# Design review: a minibinder for a Reyranella soli zinc-ribbon protein

The target is a transposase zinc-ribbon domain-containing protein from Reyranella soli, and the sequence used here may be a single domain of it. The site combines largely hydrophobic helical surfaces with neighboring loops and the charged C-terminal end.

Target sequence: MEQELNRRTREALAMFADEVSAHRYLERVLWPDGVRCPRCRSGSRVRKLNGASTRAGTYKCYGCRKMFSLLHGTVMSSSHVPAHKWLQAIYLTDGGTRPMRPYHLHRILDVSFKTASSMMRRICEE

The starting design is a minibinder of 78 residues with three helices.

Starting sequence: SPSSRYERFRRVFFRYFILLALFKDPEVRKKLVKKLPKFSRYYSGPDARYTEEEFEEIEKEMEEDIEEFLEERRKAAQ

Co-folded model of the target and the binder:
């Protein structure tokens, strides 16, 4: 139990070490055929925004002149927790089918106990 | 080996977990949650009883669910 948790923890932290790699992974999951504007479905007129004042996972469609987000419709769109920590939590709990005590999660993710409790609740919410 | 099949299962299934945990659309969640008992048999760790063909069938089913979900997400974004 402790050895398996330690191994899974090392895997989670290595697989999702930073926000850039987390967003790249999410792009592959959510847009396996490439990023497309949700309104006009253009792939060629979409540009990823990488500015310092732009939230990661933000895109602009130059056909519609509107921005859109990788995070739309996810728990992360309204959360201050970085994406890689969400992916770590999801990995460690097998998508919420193996809940983890907030005391363990908050230490592993380096987030407050309140934040870990909130994350577990939202992952496991029916 | 059983351990290797389990590790491959977890990597392939993580995309499925992302959909289940990140999106709270009731229609999508209802579809995915109904399949959890079937898939949970493979969570318990390495099991020599399961063949490569059985894992491949589960992987294919998960990929079909993921593809259906992504299509529904594209439609909802219109």

All structures and binding outcomes here are predictions, with no experimental measurements behind them. Each trial mutates the parent sequence, meaning the best design so far, and is judged against it.

## 1. F17K and V33H

Binder F17 rests against target D94 and G95, while V33 has no steady contact. It seems that the pair, placed in the starting design, is favorable to predicted binding, and both mutations are carried forward. K17 hydrogen-bonds to the target's T93 backbone and still touches D94, while H33 reaches target E125 and E126. Polar side chains probably suit these acidic edges, though either mutation could account for the gain.

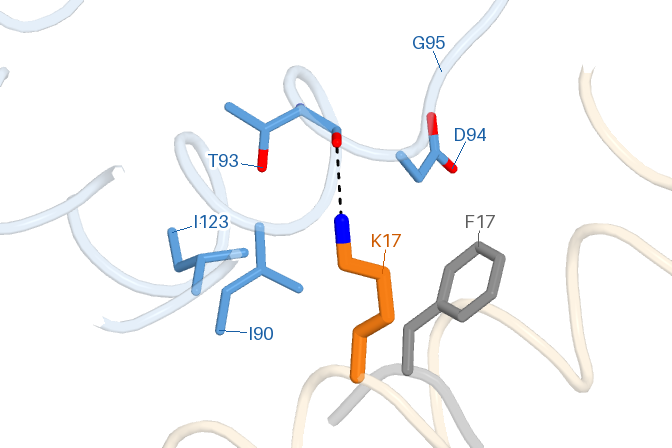
F17K, with the old side chain in gray, the new one in orange, and target residues including T93, D94 and G95 in blue. In every panel, a dashed line is a polar contact in that particular model; a bond that most other predictions lack is treated as absent in the text.

## 2. I18K and R29Q

Binder I18 sits among target Y25, V29, L87 and I90, and R29 hydrogen-bonds to the backbone of target R122 and E125. As far as predicted binding goes, the pair is strongly detrimental. No reliable pose emerges to explain why, but burying a charge in a hydrophobic patch is a plausible cause.

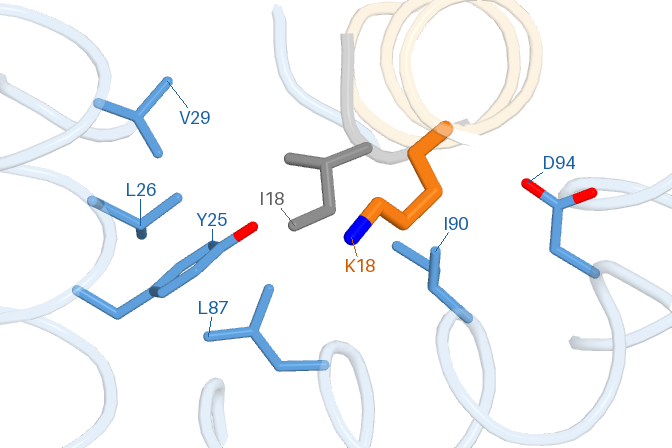
I18K among target Y25, V29, L87 and I90.

## 3. L20W and R73T

Binder L20 grazes target I123, and R73, in helix 3, hydrogen-bonds to the target's L70 backbone. Applied together, these mutations yield a looser predicted binder. W20 lies against target I123, C124 and E125, but T73 makes no lasting contact. Losing the helix 3 bond may outweigh the added packing.

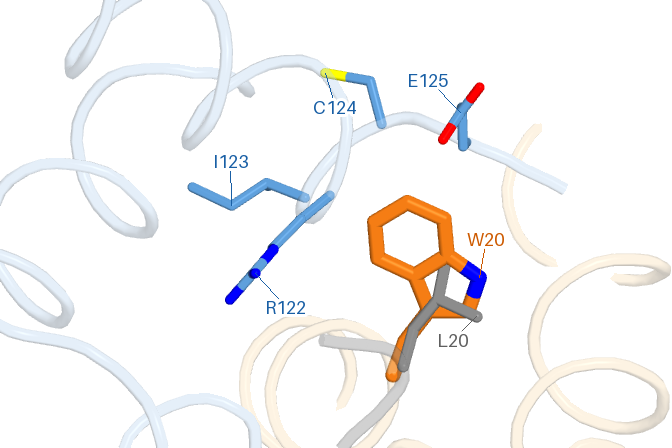
L20W beside target R122, I123, C124 and E125.

## 4. I18M and L22H

Binder I18 occupies the hydrophobic patch, while L22 touches target T74 and M76 and shares a backbone hydrogen bond with V75. When both mutations are introduced, the modelled complex is much weaker. M18 stays in the patch, while H22 touches target L30 and T74 but loses M76 and the V75 bond. A polar ring may fit poorly here, although methionine could share the blame.

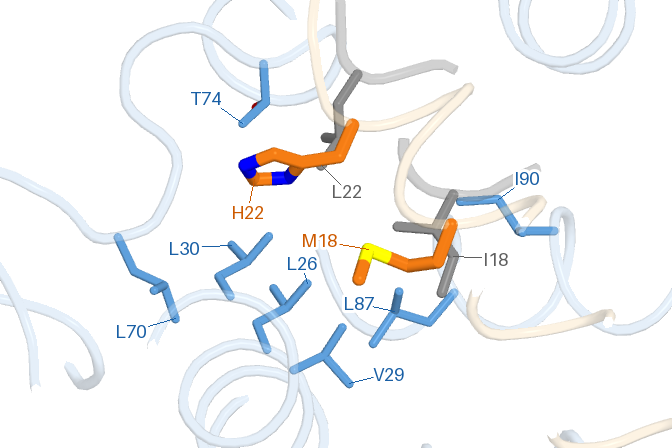
L22H and I18M with target V29, L30, T74, L87 and I90.

## 5. F23S

Binder F23, in the loop after helix 1, hydrogen-bonds through its backbone to target R122. Bearing F23S, the binder is predicted to bind more strongly, and the mutation joins the parent sequence. S23 makes the same bond, so the contacts do not explain the gain. A small polar residue may simply suit this loop.

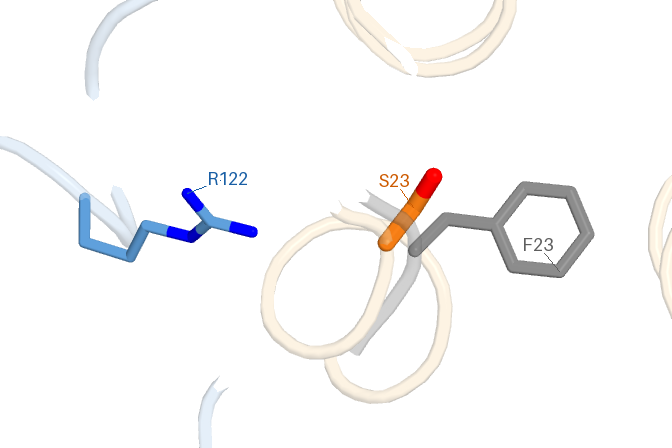
F23S next to target R122.

## 6. R15A and R29A

Binder R15 brushes target Y25 and V29, and R29 bonds to the backbone of target R122 and E125. For this variant, predicted affinity falls relative to the parent sequence. A15 settles against target V29, but A29 loses touch with the target. The missing hydrogen bonds are the likelier cost.

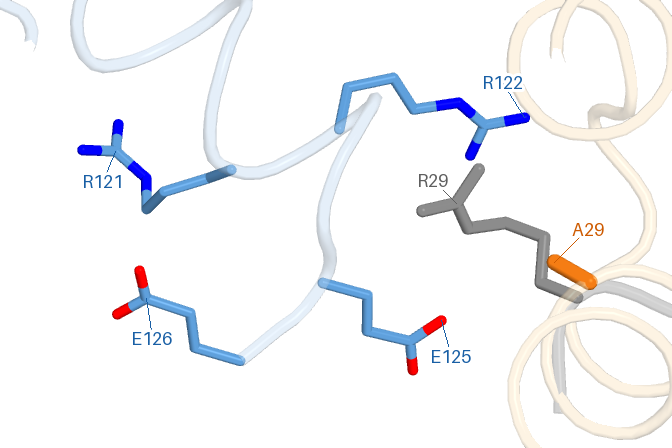
R29A near target R121, R122, E125 and E126.

## 7. F14Y and K24D

Binder F14 nestles among target F16, Y25, I90 and Y91, and K24 lies along target G73 and T74. In the parent sequence, the pair seems unfavorable to computed binding. Y14 keeps only Y91 of those partners and picks up target D94, while D24 adds a backbone bond with target G73. The tyrosine hydroxyl may draw the ring out of its hydrophobic pocket, though its effect is not isolated.

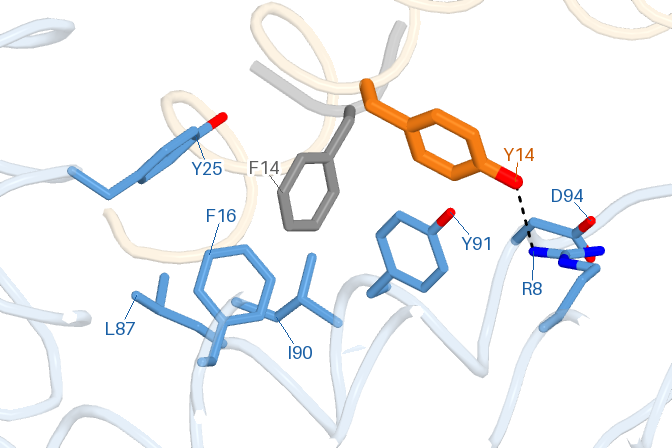
F14Y with target F16, Y25, I90, Y91 and D94.

## 8. L70E and R74K

In helix 3, binder L70 covers target L30 and P32, and R74 lies against the like-charged target R41. For predicted binding, these mutations are detrimental. Neither new residue holds a steady contact, and the binder shifts on the target. Glutamate probably cannot replace leucine on this nonpolar surface.

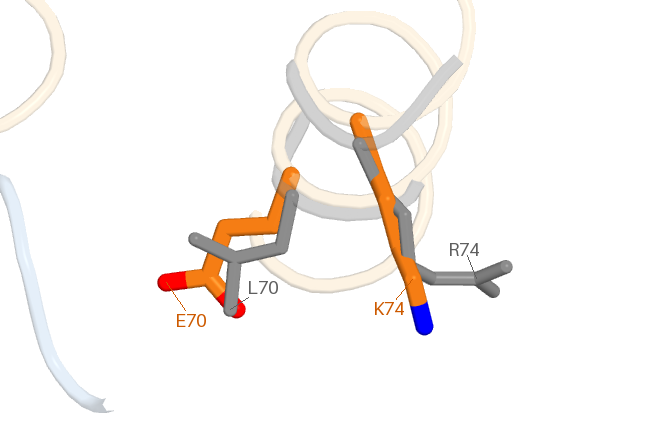
L70E and R74K, with the old binder laid onto the new pose and no target residue close enough to draw.

## 9. A21V and R29H

Binder A21 touches target I90 and bonds through its backbone to target R122, while R29 bonds to the backbone of target R122 and E125. Together the mutations yield a tighter predicted binder, which becomes the parent sequence. V21 keeps its backbone bond and contacts target W86, I90, R122 and I123, while H29 hydrogen-bonds to target R122. Fuller hydrophobic packing and less charge repulsion near that arginine may both contribute.

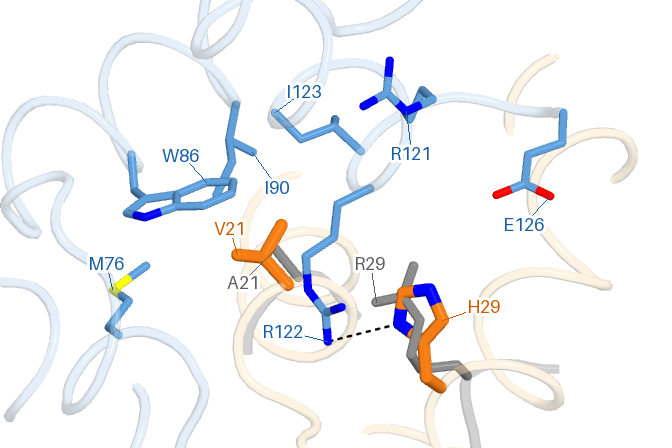
A21V and R29H with target W86, I90, R122 and I123.

## 10. F13R

Binder F13, in helix 1, has no steady target contact. When F13R is introduced, the predicted complex is weaker. R13 forms a salt bridge with target D94, but binder Y43 loses its packing against target D94 and G96. The exposed bridge may be worth too little to offset disturbing the binder's own arrangement.

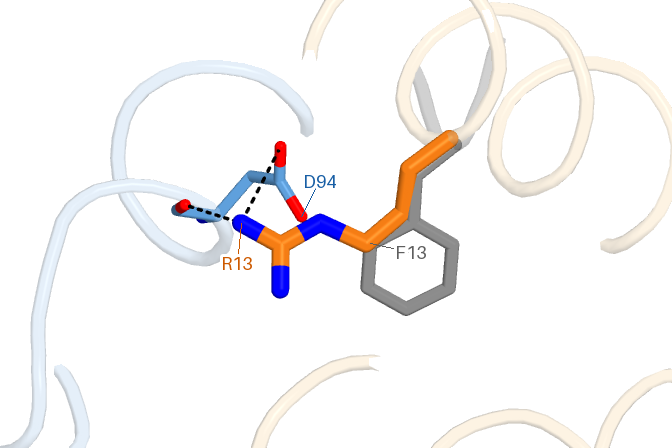
F13R beside target D94.

## 11. A77M

Binder A77, near the end of helix 3, touches target P38. Bearing A77M, the binder is expected to bind with essentially unchanged strength, so the parent sequence stays. M77 meets the same proline, and its extra length apparently finds nothing more to grip.

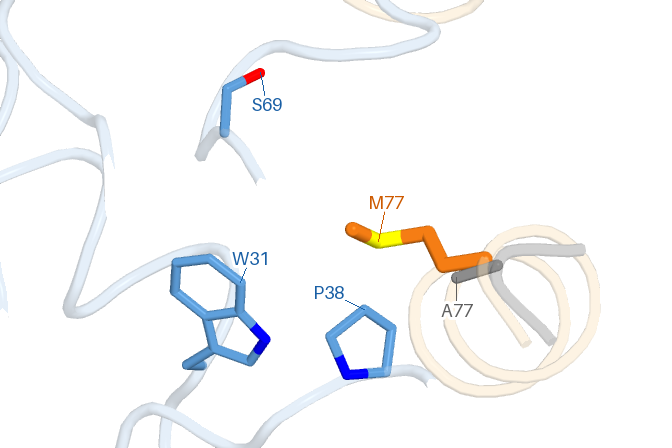
A77M near target W31, P38 and S69.

## 12. K24T

Binder K24 runs along target G73, T74 and V75. For the K24T variant, computed affinity stays about level, and lysine is retained. T24 still touches target T74 and V75, suggesting that this loop position does not need a positive charge.

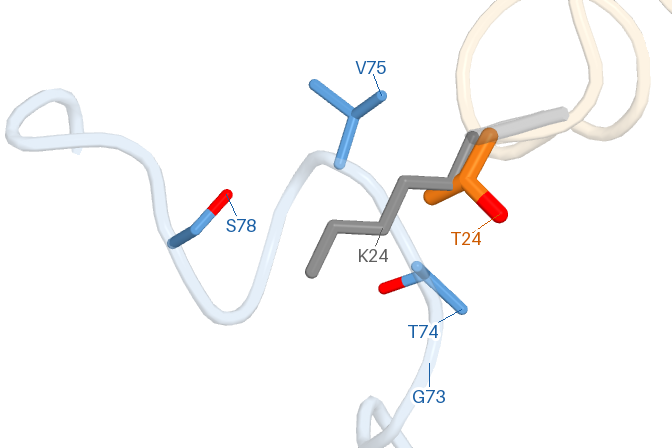
K24T alongside target G73, T74, V75 and S78.

## 13. A76E

Binder A76, in helix 3, makes no lasting contact with the target. A76E seems inconsequential for predicted binding and is not kept. E76 also finds no partner, probably because it faces solvent.

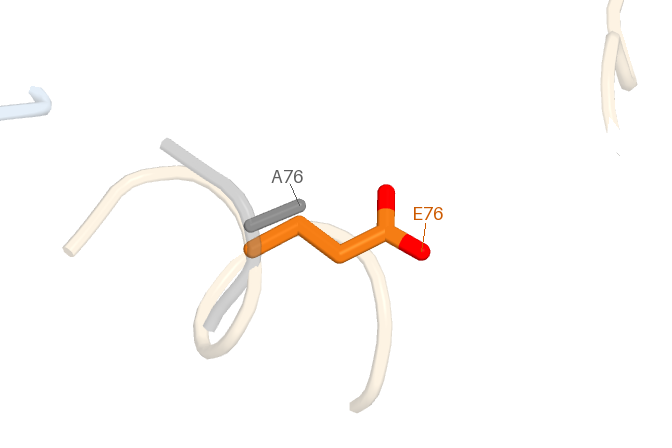
A76E, with no target residue near enough to draw.

## 14. V21A and R73H

Binder V21 fits among target W86, I90, R122 and I123, while R73 touches target L30 and bonds to the target's L70 backbone. As far as modelled binding goes, the pair is highly detrimental. A21 only skims target V75 and I90, and H73 keeps the L30 contact without the bond. Binder H29 also loses its bond to target R122. Loosening two separate anchors may explain the size of the drop.

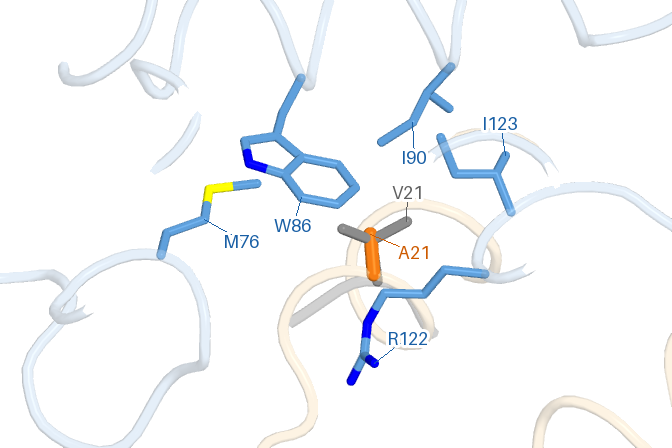
V21A among target M76, W86, I90, R122 and I123.

## 15. L20Y and Y43K

Binder L20 lightly touches target R122 and I123, while loop residue Y43 hydrogen-bonds to target D94 and covers G95 and G96. These mutations yield a looser predicted binder. Y20 makes only glancing contacts, and K43 trades the tyrosine's contacts for a salt bridge with target D94. Either unproductive bulk at position 20 or the new charge could be responsible.

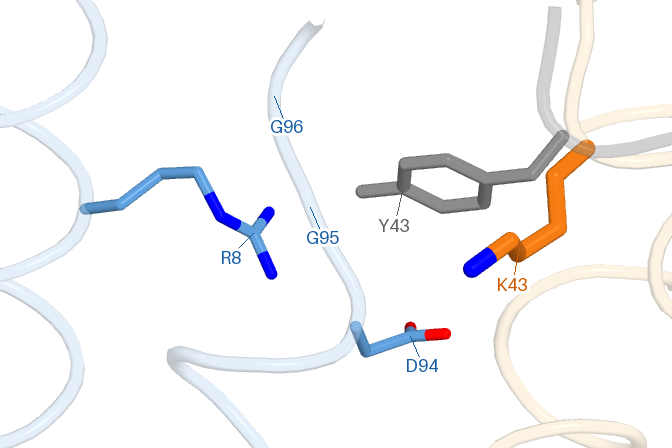
Y43K with target R8, D94, G95 and G96.

## 16. F14E and P37N

Binder F14 fills the pocket of target F16, Y25, I90 and Y91, and P37, in helix 2, touches target E125. With both mutations, the modelled complex is weaker. The pose shifts, and N37 merely brushes target T97. E14 forms a salt bridge with target R8 but leaves most of the pocket and approaches the like-charged D94. The bridge probably cannot repay the lost hydrophobic packing.

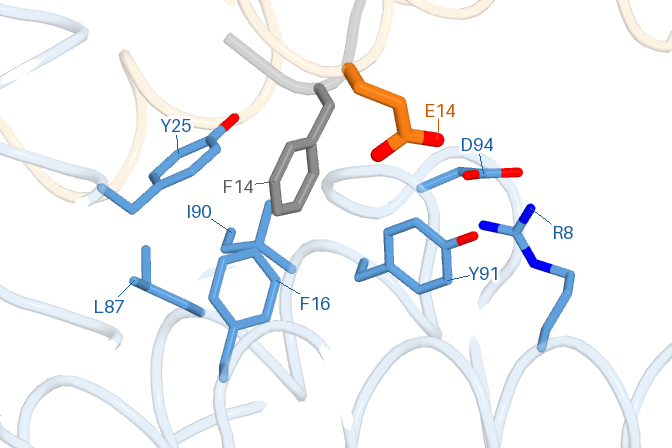
F14E with target R8, F16, Y25, Y91 and D94.

## 17. F14L and H33M

Binder F14 occupies the same pocket, while H33 bonds to the target's C124 backbone and touches E125 and E126. Bearing both substitutions, the binder has about the same predicted binding strength, and neither is adopted. L14 retains target Y25, I90 and Y91, and M33 lies against target C124 and E125. Hydrophobicity may matter more than aromaticity at position 14.

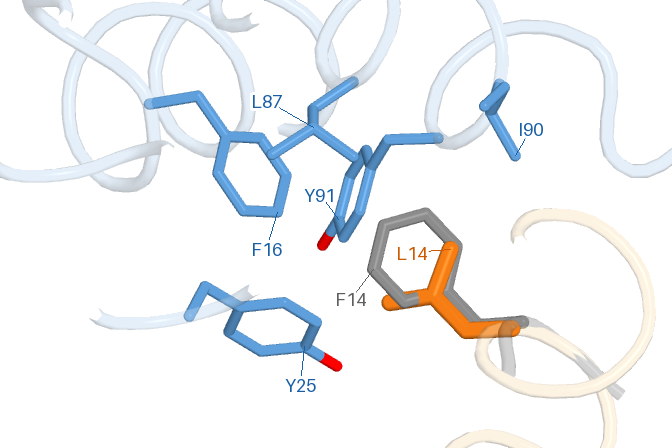
F14L among target F16, Y25, I90 and Y91.

## 18. I18V and L70D

Binder I18 contacts target Y25, V29, L87 and I90, and binder L70 covers target L30 and P32. For this variant, predicted affinity falls. V18 no longer reaches target V29, and D70 has no steady contact. As in trial 8, an acid seems ill suited to position 70, although the shorter valine may also cost something.

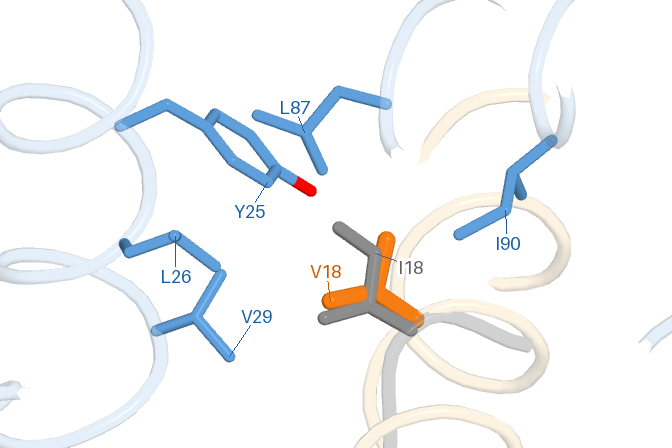
I18V among target Y25, V29, L87 and I90.

## 19. Y43A

Binder Y43 bonds to target D94 and lies over G95 and G96. Placed in the parent sequence, Y43A seems inconsequential for computed binding and is not kept. A43 loses these contacts, while binder F13 now touches target D94 and may compensate. The tyrosine appears dispensable, so its lost contacts alone are unlikely to explain trials 10 and 15.

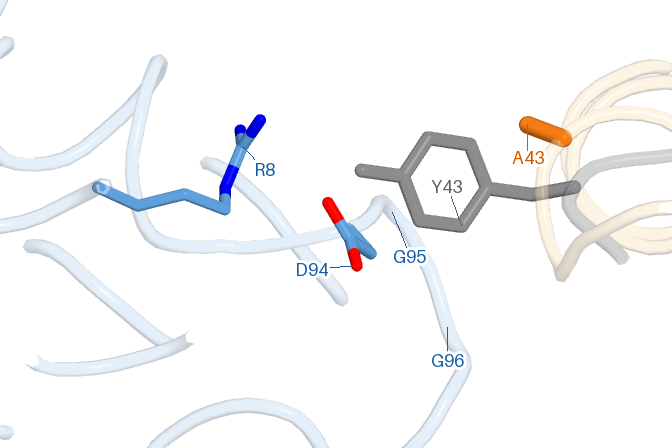
Y43A near target R8, D94, G95 and G96.

## What this target wants from a binder

The best design is the one from trial 9, carrying F17K, A21V, F23S, R29H and V33H. It is predicted to bind far better than the starting design, and its interface is modelled with confidence.

Final sequence: SPSSRYERFRRVFFRYKILLVLSKDPEVHKKLHKKLPKFSRYYSGPDARYTEEEFEEIEKEMEEDIEEFLEERRKAAQ

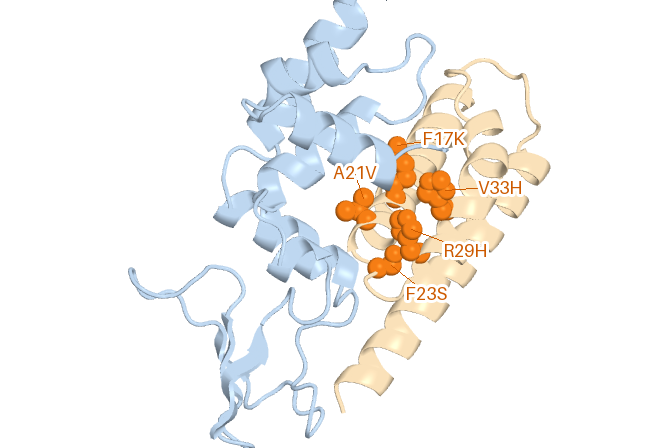
The final complex, with the target in pale blue, the binder in pale orange and the side chains that differ from the start as orange spheres.

The predictions favor a hydrophobic face on helix 1. Binder F14, or possibly leucine, fills the pocket by target Y25 and Y91, and I18 spans target V29 and L87. Binder V21 fits against target W86 and I123, while L22 touches target M76 and pairs with the V75 backbone. On helix 3, the favored residues are a nonpolar L70 over target L30 and P32, and an R73 long enough to reach the target backbone.

At the rim, the predictions favor polar binder residues: K17 by target D94, a small S23 in the loop, H29 bonding to target R122, and H33 by the acidic C-terminus. Binder positions 24, 43, 76 and 77 each tolerate at least one substitution.

The models argue against polar or charged residues at binder positions 14, 18, 22 and 70, and against shortening 21 or 73. Neither large aromatics at position 20 nor new salt bridges accompany a predicted gain in any trial. Most of these preferences come from paired mutations, so the share owed to each position remains an inference.